# Fitting a minibinder to coactosin

A tryptophan lies at one edge of this binding site on coactosin, an actin-binding protein from *Anaeramoeba flamelloides*. Nearby runs a largely nonpolar stretch of strand, with acidic residues around it.

Target sequence: MANVEDPAIEEAYNDVRDDNTESNWMACGYVGKTNDLEMIGTGSGGIDEMKSLFDATQVVYGYLRVIAGDEESKRPKFVFITWVGENCGVMRRARVSVHKADVKKVIKQFAIERMGTEESEFEYEDIMKEVRKVGGADYQGNW

Starting minibinder, 77 residues: PDEAARELRILERRFRPYFNRVIDRIARLIVRAARAGDSKKAHRALRAFVRLLIFEARKKGAPAAERELQRLLRRLQ

All structures and binding outcomes here are computational estimates, and none has been measured.

The binder's helix 2 lies along target residues P7 to D15, while its helix 3 covers the target strand from E38 to G41 and reaches the tryptophan, W25. Each mutant is made from the best design so far, called the reference, and compared with it. Replacements are always in the binder.

## Helix 3 and the target strand

The N20E, L52K mutant has a far lower predicted affinity than the reference. Binder N20 only brushes target T42, whereas L52 rests on target M39, I40 and G41. The mutant cannot be placed reliably. Burying a lysine's charge against this nonpolar strand is a plausible cause, though N20E may contribute.

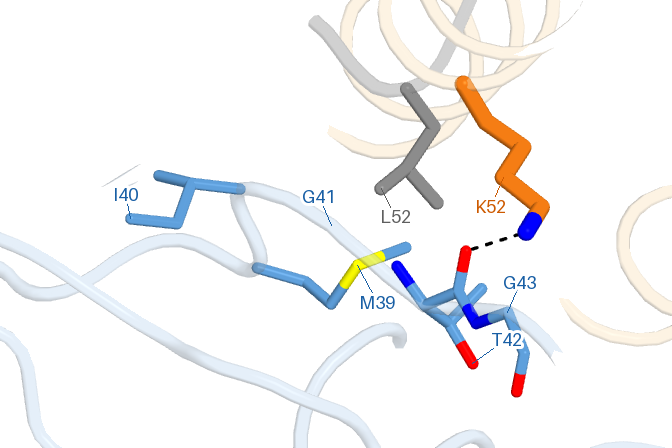
L52K near target M39, I40 and G41, with the old side chain gray, the new one orange and target residues blue. Here and below, any dashes link polar atoms that lie close in one sampled model; the description keeps to bonds found in a majority of the models.

Together, R51Y and K59S strongly destabilize the modelled complex. In the reference, R51 forms a salt bridge with target E38 and leans on target I40, while K59 pairs with target E49. Neither new side chain is charged, and no dependable binding position emerges to show which loss matters.

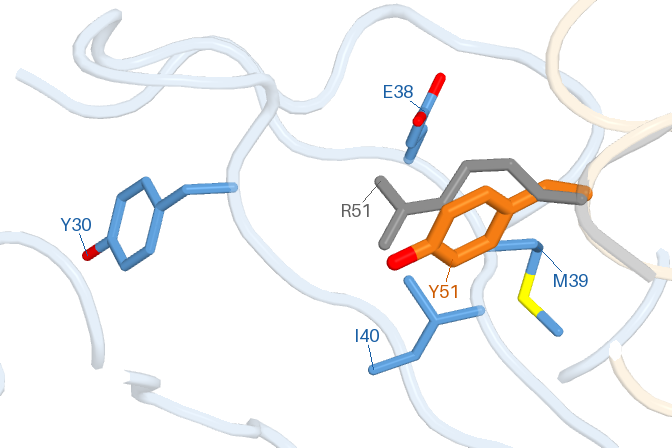
R51Y, overlaid on the reference pose, near target Y30, E38 and I40.

With R47S and Q77Y, predicted association deteriorates. Binder R47 also pairs with target E38, while the terminal Q77 just grazes target V31. The mutant's placement is uncertain, but losing a charge beside the glutamate seems the likelier cost.

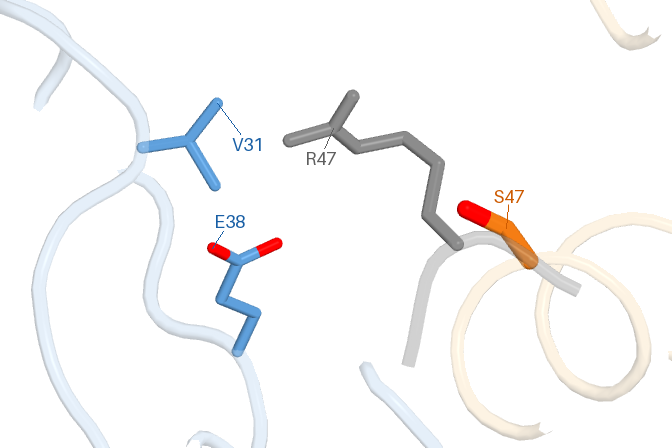
R47S beside target V31 and E38.

Introducing R21Q, R44G and R51L is expected to lower binding. The arginines paired with target D15 and E38 disappear, as does R44, which only skims target N3, D6 and D36. The new contacts are unresolved, so lost charge pairs and a helix loosened by glycine are both possible explanations.

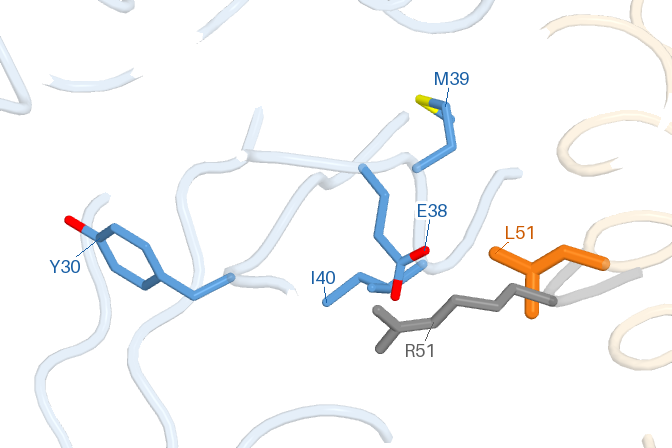
R51L near target Y30, E38, M39 and I40.

## Around the target's first helix

The combination R21L, R25Y and K41D is computed to be highly unfavorable. Binder R21 and R25 form salt bridges with target D15 and E11, respectively, and K41 lies against target P7. The mutant has no clear docking position, perhaps because so large a shift toward negative charge suits this acidic surface poorly.

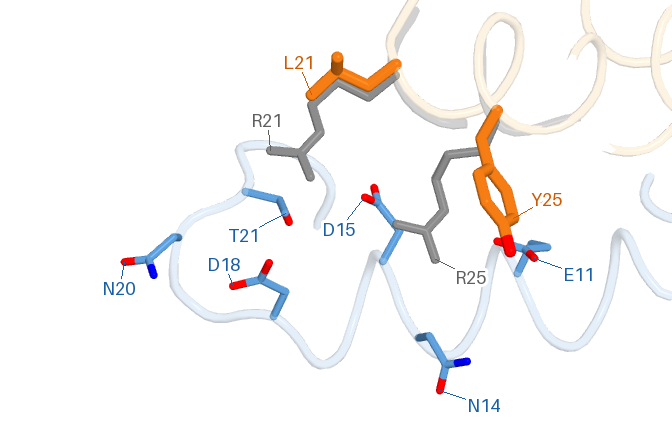
R21L and R25Y, overlaid on the reference pose, near target E11, D15 and T21.

Carrying R25L and R44M, the binder is predicted to bind far better, and this mutant becomes the reference. L25 gives up the salt bridge to target E11 but lies against target E11 and D15. M44 settles onto target E5 and D6, where arginine made little contact. Elsewhere, binder K40 gains a salt bridge to target E5, and R32 loses its own to target E11. Acidic residues have carbon atoms that nonpolar side chains can cover, which may explain the pair's gain.

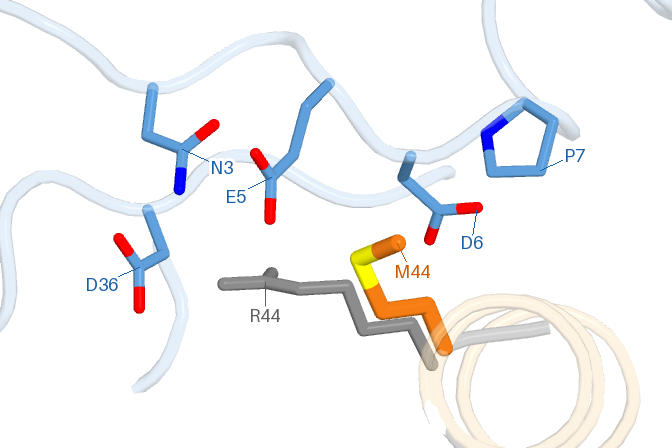
R44M beside target E5, D6 and P7.

## The middle of the interface

Modelled affinity is far lower for the L25A, L52E mutant. Alanine offers little of L25's reach toward target E11 and D15, and glutamate puts a charge where L52 covers target M39 through T42. No trustworthy complex results. As with L52K, the strand may tolerate a charged neighbor poorly.

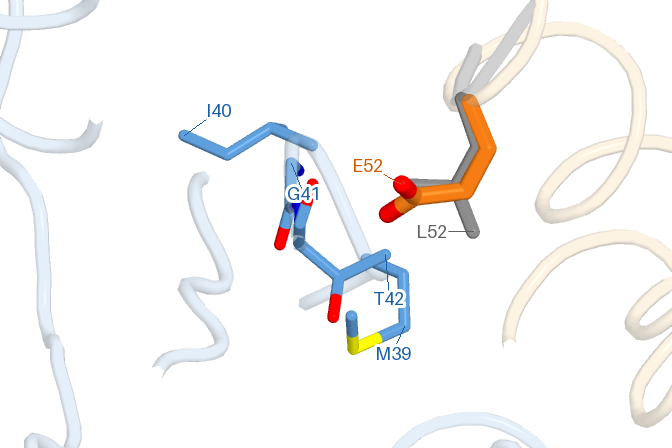
L52E, overlaid on the reference pose, against target M39 through T42.

K41M, A45V and F55Y greatly destabilize the predicted complex. In the reference, K41 meets target P7, A45 lightly touches target D6, and F55 nestles against target W25, G41 and L53. The mutant docks differently: M41 meets target V84, V96 and M115, V45 meets target A94, and Y55 has no lasting partner. The original fit may lack room for the valine or the tyrosine's hydroxyl.

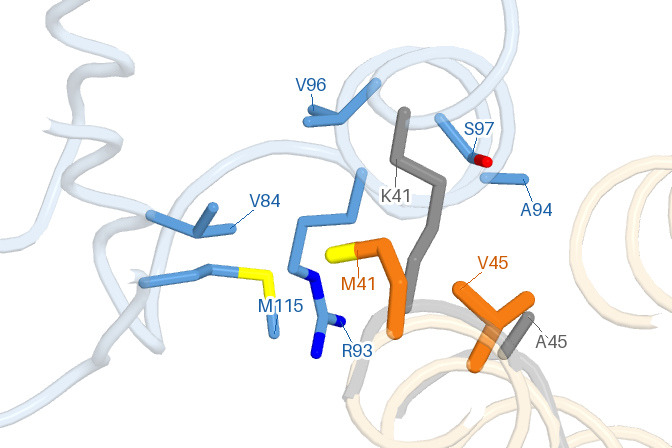
K41M and A45V near target V84, A94, V96 and M115, with the old binder overlaid on the new pose.

With N20G, V22N and A62D, association weakens in the prediction. Binder V22 normally sits among target A12, D15 and T42. In a changed pose, N22 hydrogen-bonds to the backbone of target E38 and contacts target I40. Position 20 trades a faint contact with target T42 for one with target E38, and position 62 makes no consistent contact in either design. A new hydrogen bond need not mean a better interface.

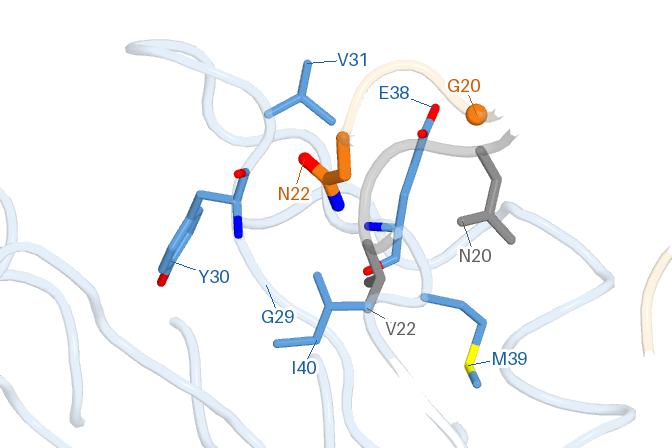
V22N and N20G near target E38, M39 and I40, with the old binder overlaid on the new pose.

Introducing V22L and K40L sharply lowers predicted binding. L22 keeps valine's partners and adds target E11, while L40 loses the salt bridge to target E5. Binder R21 gains a bridge to target D18, but R21 and L25 lose packing against target D15, as does L52 against target I40. The larger residue at 22 may be prying its neighbors away.

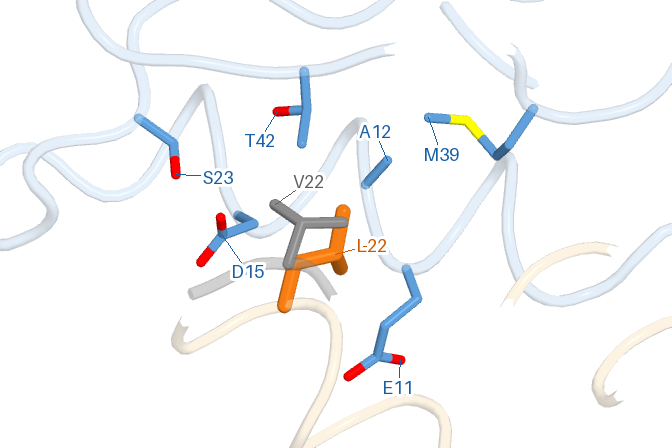
V22L among target E11, A12, D15 and T42.

## Between the target's N-terminal loop and strand

The set R32K, A48S and K59M is computed to be highly favorable and is carried into the reference. Where A48 only grazed target D6, A8 and M39, S48 hydrogen-bonds to D6 and to the backbone of M39, and fits snugly against that methionine. K32 drops a faint contact with target E11, which binder L29 now reaches. M59 gives up the bridge to target E49 and merely brushes target S52, so that bridge appears dispensable. Serine's hydroxyl, linking two parts of the target, is the likeliest source of the gain, though it is not tested alone.

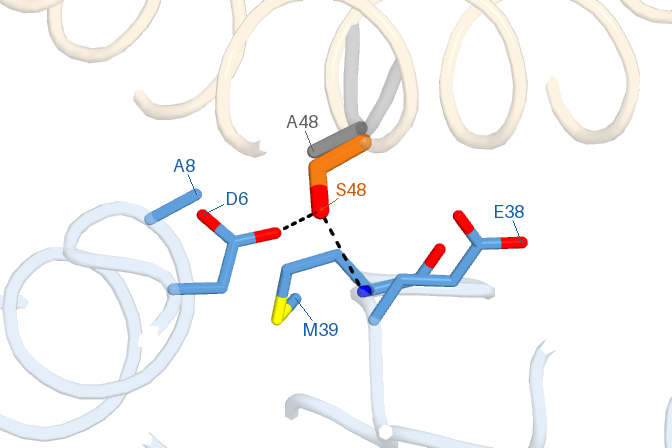
A48S among target D6, A8, E38 and M39.

## Helix 2 and its neighbors

Carrying R21K, V22K and M44I, the binder is expected to bind far worse than the new reference. K21 loses arginine's hold on target D15 and T21. K22 pairs with target D15, hydrogen-bonds to target S23 and still meets target T42, but leaves target A12. I44 contacts target D6 and D36 instead of E5 and D6. Binder L52 also slips off target I40 and T42, so the new polar contacts may not repay the lost packing.

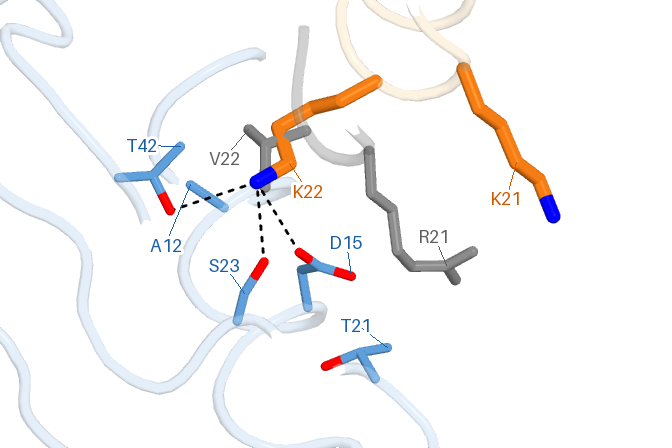
V22K and R21K near target A12, D15, T21, S23 and T42.

Predicted affinity is much lower with R21K, L29F and K40E. This time K21 retains the bridge to target D15 and the contact with target T21. F29 keeps target P7, but both it and binder L25 lose target E11. E40 gives up a slight contact with target E5. An awkward aromatic ring or repulsion between the glutamates could be responsible.

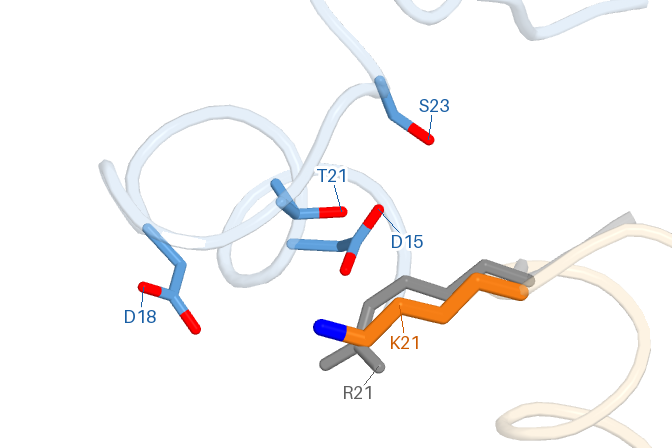
R21K near target D15, D18 and T21.

L25V, L29V and S48G markedly destabilize the computed complex. V25 keeps target E11 but loses target D15, while V29 retains target P7 and E11. G48 loses serine's hydrogen bonds and only skims target E38 and M39. Binder R51 gains a hydrogen bond to the backbone of target Y30, apparently too little to offset the smaller side chains.

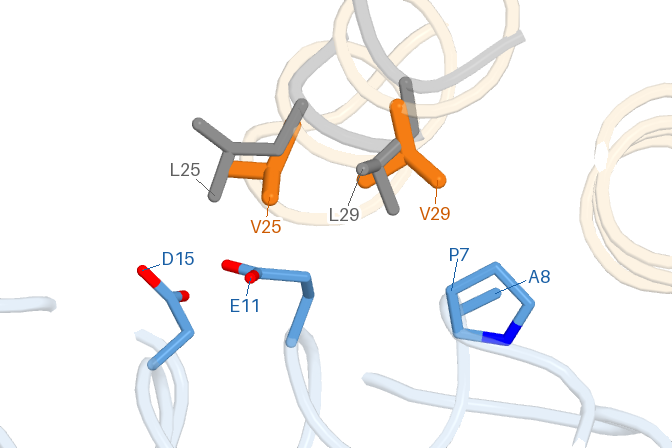
L29V and L25V beside target P7, A8, E11 and D15.

## Across both binding helices

With R51E and F55L, modelled association deteriorates severely. Glutamate replaces the arginine paired with target E38, and leucine replaces the ring lying against target W25, G41 and L53. The mutant's position is unresolved, but charge repulsion and lost aromatic contact are reasonable suspects.

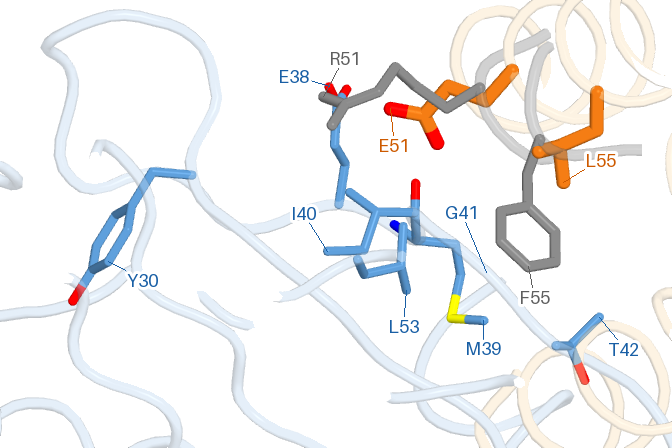
F55L and R51E, overlaid on the reference pose, near target E38, I40, G41 and L53.

Introducing R21Q and V22I is predicted to reduce binding greatly. Glutamine cannot reproduce R21's salt bridge to target D15, and isoleucine adds bulk where V22 fits among target A12, D15 and T42. Either could matter, and there is no reliable structure to distinguish them.

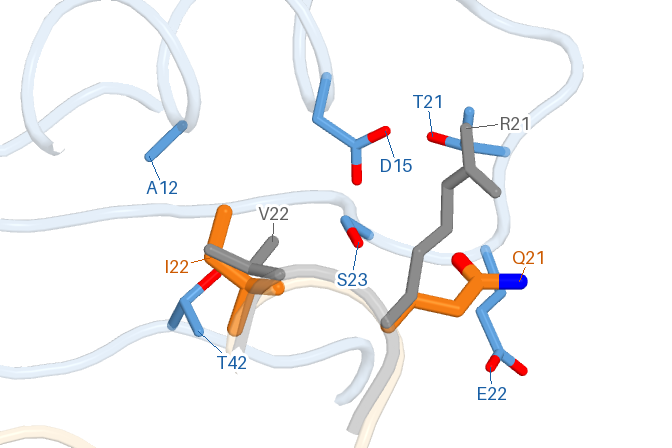
V22I and R21Q, overlaid on the reference pose, near target A12, D15, T21 and T42.

L29F, M44A and S48T together are strongly unfavorable in the prediction. They alter L29's contact with target P7 and E11, shorten the side chain covering target E5 and D6, and add a methyl group beside target D6 and M39. The binder cannot be docked with confidence. Threonine keeps a hydroxyl but may crowd the gap, although the other replacements could explain the loss.

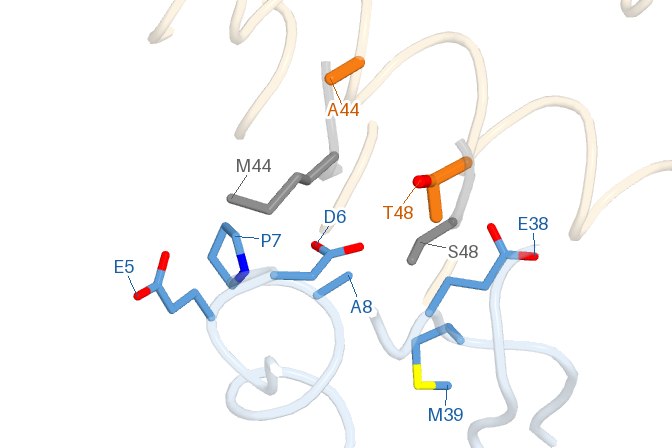
S48T and M44A near target E5, D6, A8 and M39.

Carrying V22L, I26V and S48M, the binder is computed to bind far worse than the reference. Position 22 grows beside target A12, position 26 shrinks where it meets target A8, and methionine lacks the hydroxyl that links target D6 and M39. With no settled placement, poor fit and lost hydrogen bonds remain inferences.

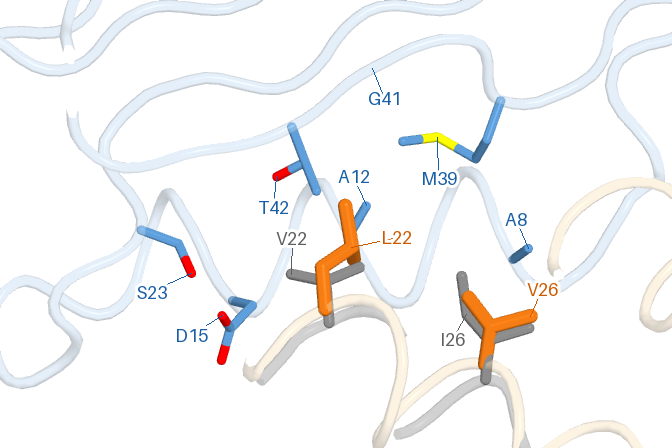
V22L and I26V, overlaid on the reference pose, near target A8, A12, D15 and T42.

## The whole interface

The best design carries R25L, R32K, R44M, A48S and K59M, and is predicted to bind far better than the starting design.

Final sequence: PDEAARELRILERRFRPYFNRVIDLIARLIVKAARAGDSKKAHMALRSFVRLLIFEARMKGAPAAERELQRLLRRLQ

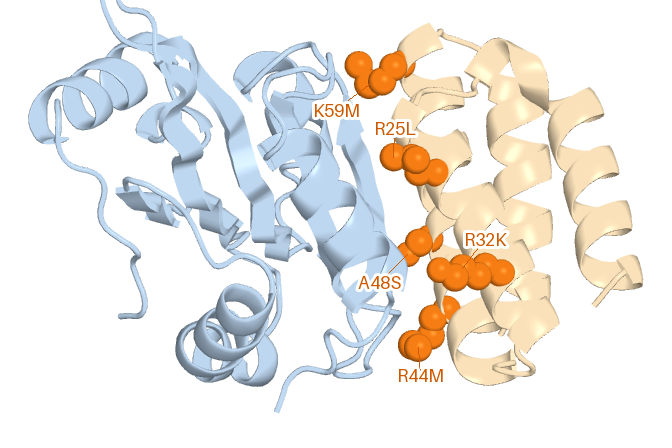
The final complex, with the target pale blue, the binder pale orange and side chains that differ from the start as orange spheres.

Every mutant combines replacements, so the preferences of single positions are inferred. The predictions favor a nonpolar center: leucine at binder position 52 over target M39 through T42, phenylalanine at 55 against target W25, and a compact valine at 22 between target A12, D15 and T42. Binder L25, I26 and L29 extend this surface along the target's first helix, with K41 against target P7 and M44 over target E5 and D6.

They also favor a few well-placed polar groups: a small serine at 48 bonding to target D6 and the M39 backbone, arginine at 21 facing target D15, and arginines at 47 and 51 facing target E38. Some target acids can go unpaired, since the best design has no salt bridge to E11 or E49. The predictions argue against charge at 52, larger or polar residues at 22, an aromatic ring at 29, and giving up S48, F55 or the arginines at 21, 47 and 51.